The starting design is an antibody Fv that sits across the strands and loops of a DUF2187 domain-containing protein. Structures and outcomes here are all computed, with no measurement behind them.

Target: MSEENREEKKKKFGFYHRKGEKIKVVFKDGKAVTGTLLWVPPYEVIIETEDGKELTIFKHAIKYVYVLD

Starting design: VH: EVQLVQSGGDLVQPGGSLRLSCAVSGFTFNKYAMTWVRQAPGRGLEWVSLIFLYGSTRYADSVKGRFTISRDNSKNTLYLQMNSLRVEDTAVYYCARFGDGKSYLNGLVYWGQGTLVTVSS VL: DIQMTQSPSALSASVGDRVTITCQASQDIDDELNWYQQKPGKAPKLLIYDASTLHTGVPSRFSGGGSGTDFTFTISSLQPEDIATYYCHQTYNPGPTFGQGTKVELK

Folding the sequences together gives this model.
């Protein structure tokens, strides 16, 4: 696989390709929330928690994100 | 084998109500988003509604406030409750599931057989 | 809502012709675009997902391309069984809308 082909495949592994996956969002204050990734608009991450609540999370509040199994 | 078996289509009068059902088998229902798509006679496909794993919902503007999508994970069944029906709601209604087992990705691979809803006097 | 606009609405072609259908999105949808074939009285059949990936069992004469807002669908050599209506469909956001369809007829 050429270096250019590897770069193109890396572009396809962006965060928005994780829609439908269970994720854990860790905030800059150390708190965390878990839910199903619904959509990633330009400035937000939108998840559905297991109790059926939809959360709009602003990206600048996020420290990092895990994809869970 | 994945199966989506639809029921509940009927002839109803304007202003009436109807509930469509989509019984599923061959996959773990509670791990998938589900959708309804309709097609008026001689017309194109129109997305109607989507429901996520834990009950979050989305609706096309043409049906908001009148239609309610729901799911019963214990019965492996998807529903569409249609109220205040109009002549323009006349269509074949399909339930469908995406190809990716964990997301609403990879297109709509599995479709129900379709059920006709006719709204007329 | 993201609006999907197909062109043309209908076309006539002969067996063996190259057929091209375009689809434009009202905003950038990356590669989250699918193509379906539908014959009268039948449920739609997925042909292509992620703009260019052929679904399992789909003949290689079908192909798709594009990203962002402009997408193409091509049948390299039209066969009689390809007479149908074709739809594009975006799954970028949780309001997954369809194009209006393109009817392909035999000349």
């Amino acid at each position: 696989m050429s270096e250019e082909n590897r770069e193109e495949k890396k572009k396809k592994f962006g965060f928005y390709h994780r829609k439908g996956e269970k994720i854990k969002v860790v905030f800059k204050d150390g708190k965390a929330v878990t839910g199903t990734l619904l959509w990633v608009p330009p400035y937000e991450v939108i998840i559905e928690t297991e109790d059926g609540k939809e959360l709009t999370i602003f990206k600048h509040a996020i420290k990092y994100v895990y994809v869970l199994d | 084998e994945v199966q989506l078996v639809q029921s509940g289509g009927d002839l109803v009068q304007p202003g009436g109500s109807l509930r469509l059902s989509c019984a599923v088998s061959g996959f773990t229902f509670n791990k998938y988003a589900m959708t309804w798509v309709r097609q008026a006679p001689g017309r194109g496909l129109e997305w109607v509604s989507l429901i996520f794993l834990y009950g979050s919902t989305r609706y096309a503007d043409s049906v908001k406030g009148r239609f309610t999508i729901s799911r019963d994970n214990s019965k492996n069944t998807l529903y569409l409750q249609m109220n205040s029906l109009r002549v323009e709601d006349t269509a074949v209604y399909y339930c469908a599931r995406f190809g990716d087992g964990k997301s609403y990705l990879n297109g709509l691979v599995y479709w129900g057989q379709g059920t006709l809803v006719t709204v007329s006097s | 809502d993201i609006q999907m606009t197909q062109s043309p609405s209908a076309l006539s072609a002969s067996v063996g012709d190259r057929v091209t259908i375009t689809c434009q999105a009202s905003q950038d949808i990356d590669d989250e675009l699918n193509w379906y074939q539908q014959k009268p009285g039948k449920a739609p059949k997925l042909l292509i997902y992620d703009a260019s990936t052929l679904h399992t069992g789909v003949p290689s004469r079908f192909s798709g391309g594009g990203s962002g807002t402009d997408f193409t669908f091509t049948i390299s050599s039209l066969q009689p069984e390809d007479i149908a209506t074709y739809y594009c469909h975006q799954t970028y956001n949780p309001g997954p809308t369809f194009g209006q369809g393109t009817k392909v007829e035999l000349k």

Each chain is numbered sequentially. Binder residues are marked heavy or light, and unmarked residues are the target's. Heavy CDR-H2 meets L38, E48, E50 and E54. Heavy CDR-H3 and light residues 32, 91 and 92 surround K19, while light D30 touches Y16 and light N93 and P94 rest on W39. The best design so far, initially this one, is our template.

## Candidate 1

Do heavy Y54N, heavy K102S and light D31T compromise predicted recognition of the target? Yes, they do. Heavy Y54 lies against E48 and E50, whereas the other two residues only graze the target. Losing the ring may matter, but the variant cannot be placed reliably enough to tell.

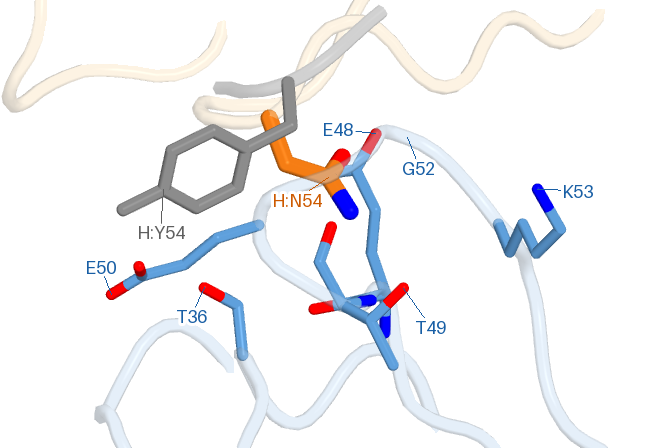
Heavy Y54N overlaid on the template's pose near E48 and E50, with the old side chain gray, the new orange and target residues blue. In every panel, a dashed line is a polar contact in that particular model; the text follows the consensus of the predictions, so the two can differ.

## Candidate 2

Are heavy S56I and Y104W harmful or helpful to the modelled complex? Helpful. Heavy I56 gives up serine's hydrogen bond to E54 but packs against both E48 and E54, whose carbon stems plausibly suit a nonpolar neighbour. Heavy W104 stays on K19, though tyrosine's bond to the L38 backbone goes. The backbone of heavy L53 gains a bond to E48. Both swaps enter the template.

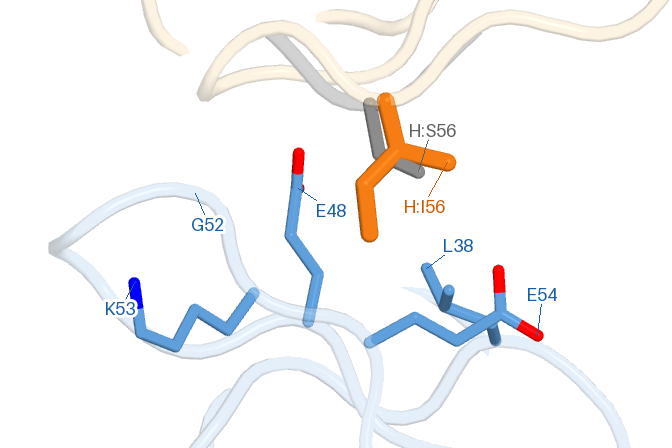
Heavy S56I beside E48 and E54.

## Candidate 3

Do heavy Y54G and S103A weaken predicted binding? Yes, they do. Glycine keeps the backbone bond to E48 but loses the packing on E48 and E50. Heavy 103 is marginal before and after. The binder shifts, gaining a salt bridge from light D31 to K9 and losing heavy L53's bond, so the missing ring is only one possible cause.

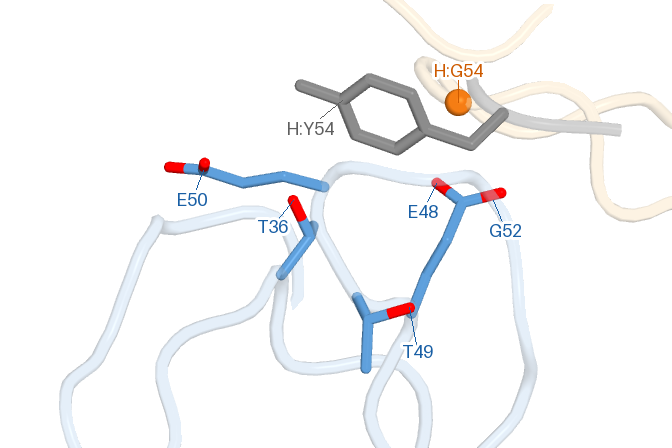
Heavy Y54G near E48 and E50.

## Candidate 4

Would we expect heavy L53P with light N93M to bind less well than the template? Yes, weaker binding is expected. Heavy L53 bonds to E48 through its backbone, and light N93 rests on W39. Proline has no backbone NH to donate, but without a trustworthy pose we cannot blame either swap.

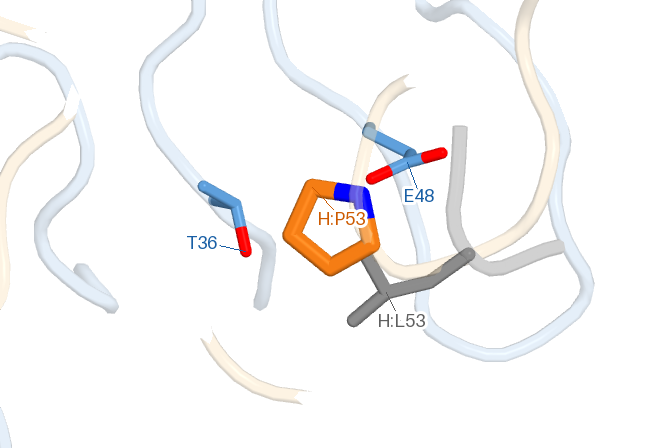
Heavy L53P near T36 and E48.

## Candidate 5

Could heavy Y54D, heavy W104Y and light T91D boost binding? No, they are predicted to reduce it greatly. No dependable pose emerges. Heavy D54 would bring negative charge to E48 and E50, suggesting repulsion. Light D91 replaces a residue whose backbone bonds to K19, and heavy Y104 restores the starting residue on that same lysine.

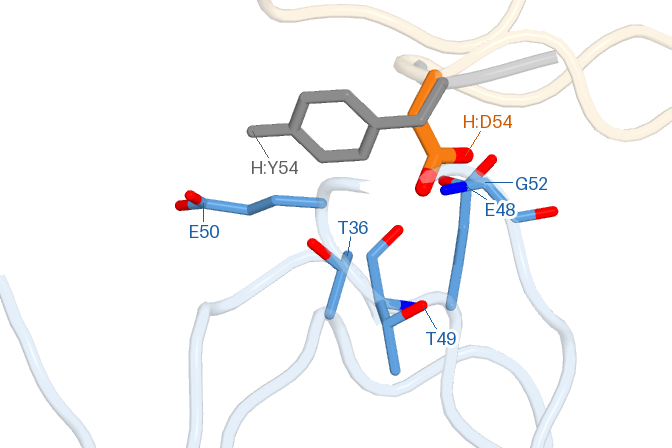
Heavy Y54D overlaid on the template's pose near E48 and E50.

## Candidate 6

Do heavy R58K, light E32Q and light T91V tend to improve or spoil predicted binding? They tend to improve it. Heavy K58 preserves the salt bridge to E54, and light V91 the backbone bond to K19. Light Q32 trades a salt bridge with K19 for a hydrogen bond and packs on Y16. As the pose shifts, light Y92 settles on W39 and heavy W104 stops packing on K19. Extra contact with the target's aromatic rings may outweigh the lost charge pair. All three swaps are kept.

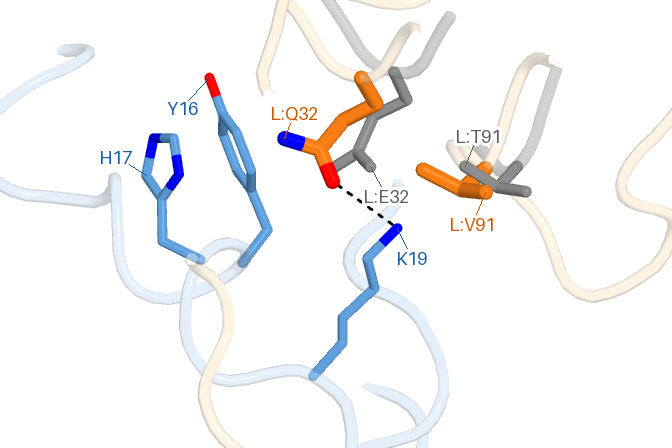
Light E32Q and T91V beside Y16, H17 and K19.

## Candidate 7

Do heavy L53T, light Q32D and light Y92L compromise recognition? Yes, severely, in the prediction. In the template, heavy L53 touches T36 and E48, light Q32 bridges Y16 and K19, and light Y92 packs and bonds with W39. Aspartate may be too short and leucine a poor substitute for a ring, but the variant's placement is too uncertain to check.

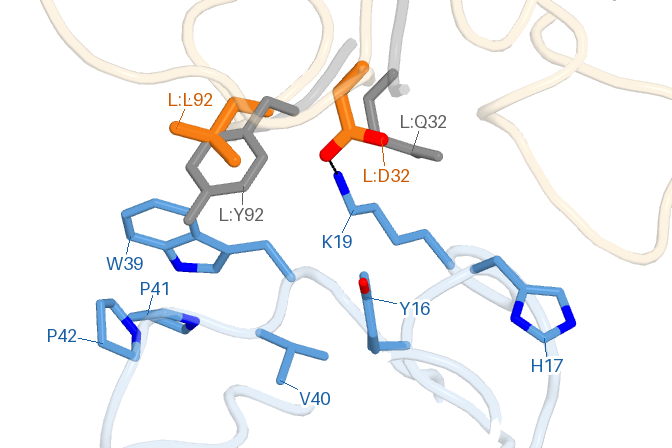
Light Y92L and Q32D near Y16, K19 and W39.

## Candidate 8

Are heavy Y54N and light D50S harmful or helpful? The model finds them very harmful. Asparagine again replaces the ring on E48 and E50, while serine replaces an aspartate that packs and bonds with H17. Disturbing two separate patches may be too much, though no credible pose shows what happens.

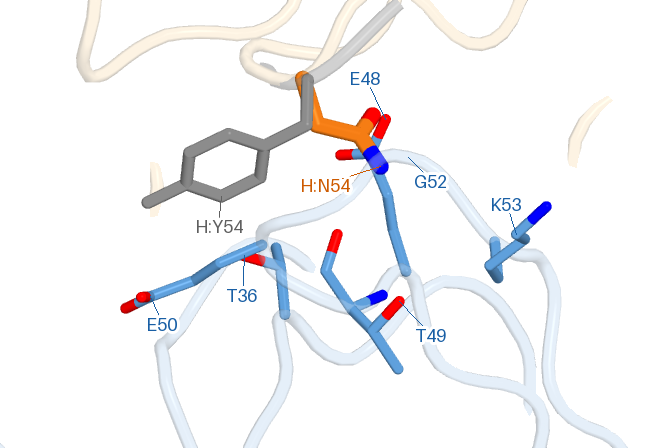
Heavy Y54N overlaid on the template's pose beside E48 and E50.

## Candidate 9

Do heavy L53P, heavy Y54G and light N93M weaken computed binding? Yes, they do. Heavy P53 loses the contact with T36 and the bond to E48, and heavy G54 retains only its backbone bond. Light M93 merely brushes W39, and light Y92 lets go of it. New packing by heavy F52 on W39 and heavy W104 on G20 and L38 apparently fails to compensate.

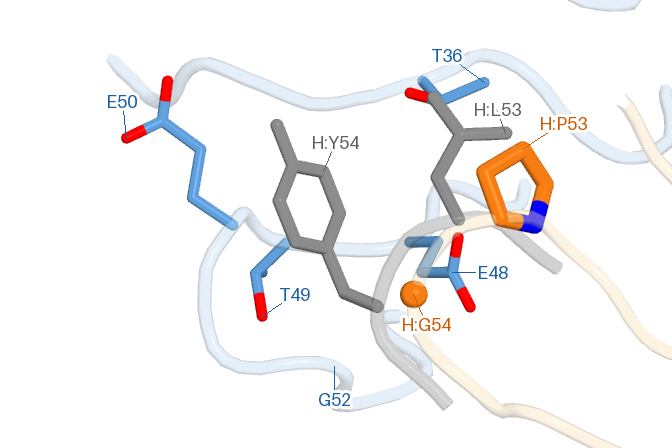
Heavy Y54G and L53P near T36, E48 and E50.

## Candidate 10

Should heavy L53N with heavy N106D bind less well than the template? Yes, weaker binding is anticipated. Heavy N53 still bonds to E48 but leaves T36, and heavy 106 loses its faint touch on Y16 and K19. The binder moves, bringing heavy W104 and L105 onto K19 while light D30 stops packing on Y16 and light Y92 on W39. Those aromatic contacts may be the costlier loss.

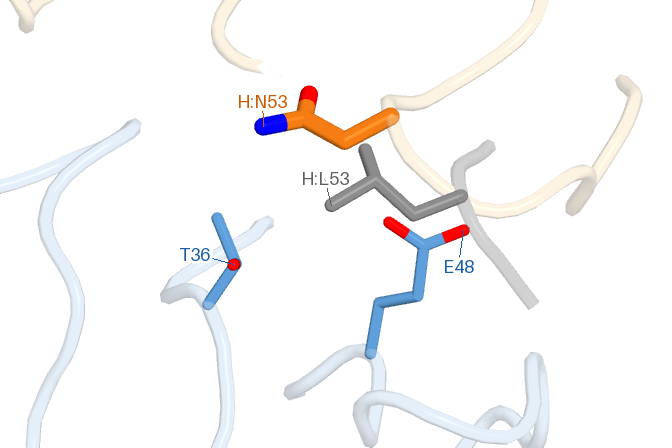
Heavy L53N beside T36 and E48.

## Candidate 11

Could heavy L53P, S103A and L105G boost binding? Yes, a gain is predicted. Heavy A103 exchanges serine's contacts with H17, R18 and E21 for packing and a backbone-to-backbone bond with G20. Heavy K102 now reaches G20 and the H17 backbone, and heavy W104 returns to K19. Heavy 105 has no steady contact either way, but glycine may let the loop settle. That could offset heavy P53's lost hold on T36 and E48, and light Y92's lost bond to W39. The template takes all three swaps.

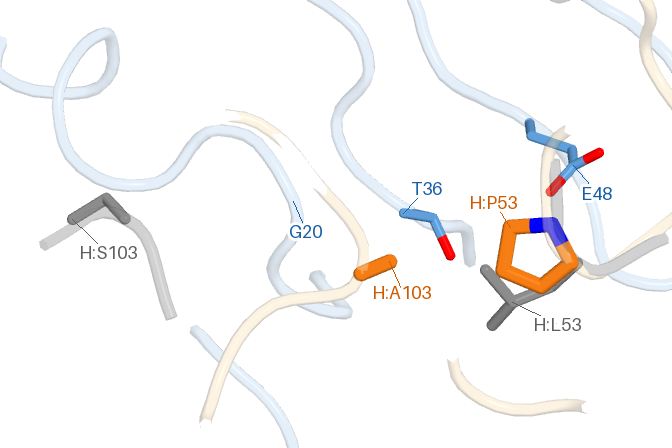
Heavy S103A and L53P near G20, T36 and E48, with the old binder laid onto the new pose.

## Candidate 12

Do heavy G105W and light D30Y improve or spoil the predicted binding? They spoil it badly. Heavy W105 gains contact with K19, and light Y30 packs on Y16 as aspartate did. But the pose shifts, and although light Y92 gains bonds to K19 and V40, heavy K102 loses H17, G20 and E21. The added bulk may dislodge CDR-H3.

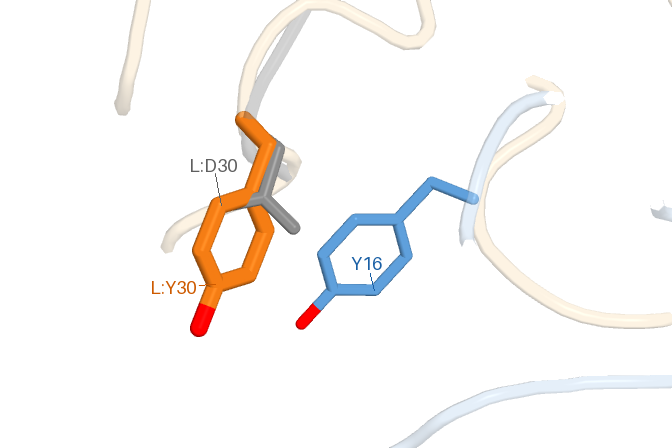
Light D30Y beside Y16, with the old binder laid onto the new pose.

## Candidate 13

Do heavy Y54G and light G95A compromise recognition? No, it is predicted to stay about level. Heavy G54 again sheds the packing on E48 and E50 but keeps its backbone bond. Light 95 makes no lasting contact either way, while light Q32 and Y92 gain contacts with Y16. The ring thus seems dispensable in this setting. The template stays as it is.

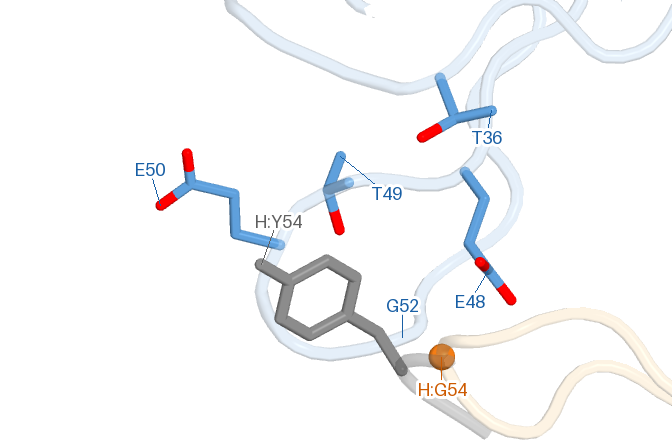
Heavy Y54G beside E48 and E50.

## Candidate 14

Are light D28E and D30R harmful or helpful? Helpful, by the prediction. Light 28 has no steady contact before or after. Light R30 keeps the packing on Y16 and adds a bond to the V40 backbone, despite approaching the like-charged K59. Light D31 gains packing on Y16 and H17, and light Q32 on Y16. Arginine's reach is a plausible explanation, though it is not tested alone. Both swaps carry forward.

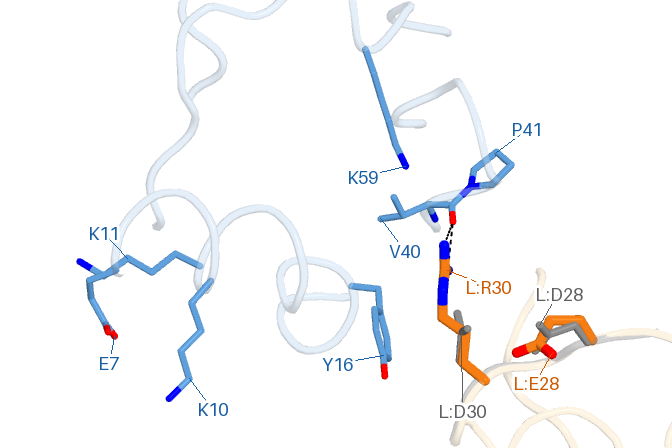
Light D30R and D28E near Y16, V40 and K59.

## Candidate 15

Do heavy Y54K, heavy K102F and light Q32N weaken predicted binding? Yes, sharply. Lysine might seem a match for E48 and E50, but it replaces the ring packed there. Phenylalanine cannot make heavy K102's bond to the H17 backbone, and asparagine may fall short of light Q32's span from Y16 to K19. With no convincing pose, these remain inferences.

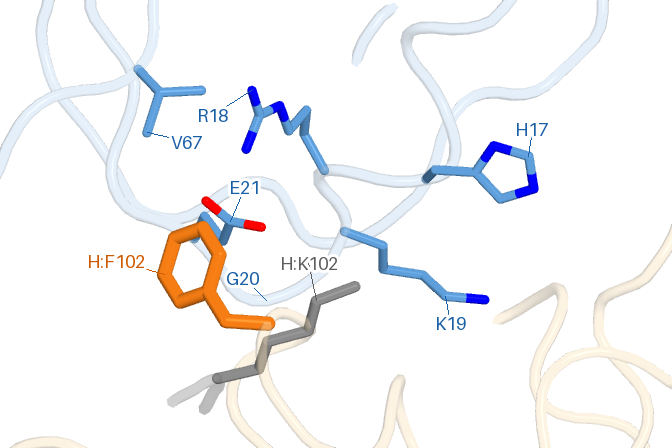
Heavy K102F overlaid on the template's pose near H17, G20 and E21.

## What the target wants

Candidate 14 is the best overall, with a confidently modelled interface and predicted binding far better than at the start. It carries heavy L53P, S56I, R58K, S103A, Y104W and L105G, with light D28E, D30R, E32Q and T91V.

Final design: VH: EVQLVQSGGDLVQPGGSLRLSCAVSGFTFNKYAMTWVRQAPGRGLEWVSLIFPYGITKYADSVKGRFTISRDNSKNTLYLQMNSLRVEDTAVYYCARFGDGKAWGNGLVYWGQGTLVTVSS VL: DIQMTQSPSALSASVGDRVTITCQASQEIRDQLNWYQQKPGKAPKLLIYDASTLHTGVPSRFSGGGSGTDFTFTISSLQPEDIATYYCHQVYNPGPTFGQGTKVELK

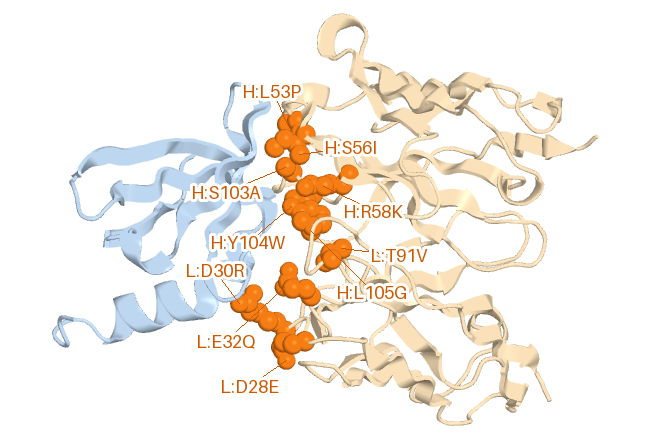
The final complex, with the target pale blue, the binder pale orange and side chains that differ from the start as orange spheres.

Around E48 and E54, the predictions favor backbone bonds from heavy 54 to 56, a nonpolar side chain at heavy 56 and a positive charge at heavy 58, with heavy F52 on L38. Tyrosine is the safest choice at heavy 54, although glycine is tolerated once.

Along H17 to E21, they favor lysine at heavy 102, small residues at heavy 103 and 105, and tryptophan at heavy 104 against K19 and L38. The light chain does best with long polar side chains at 30 and 32 around Y16, a backbone bond from 91 to K19, and light Y92, N93 and P94 on W39.

Since every swap comes with others, the cautions are tentative. The predictions disfavor designs with asparagine or a charge at heavy 54, a shortened side chain at light 32, methionine at light 93, or large rings at heavy 105 and light 30 together.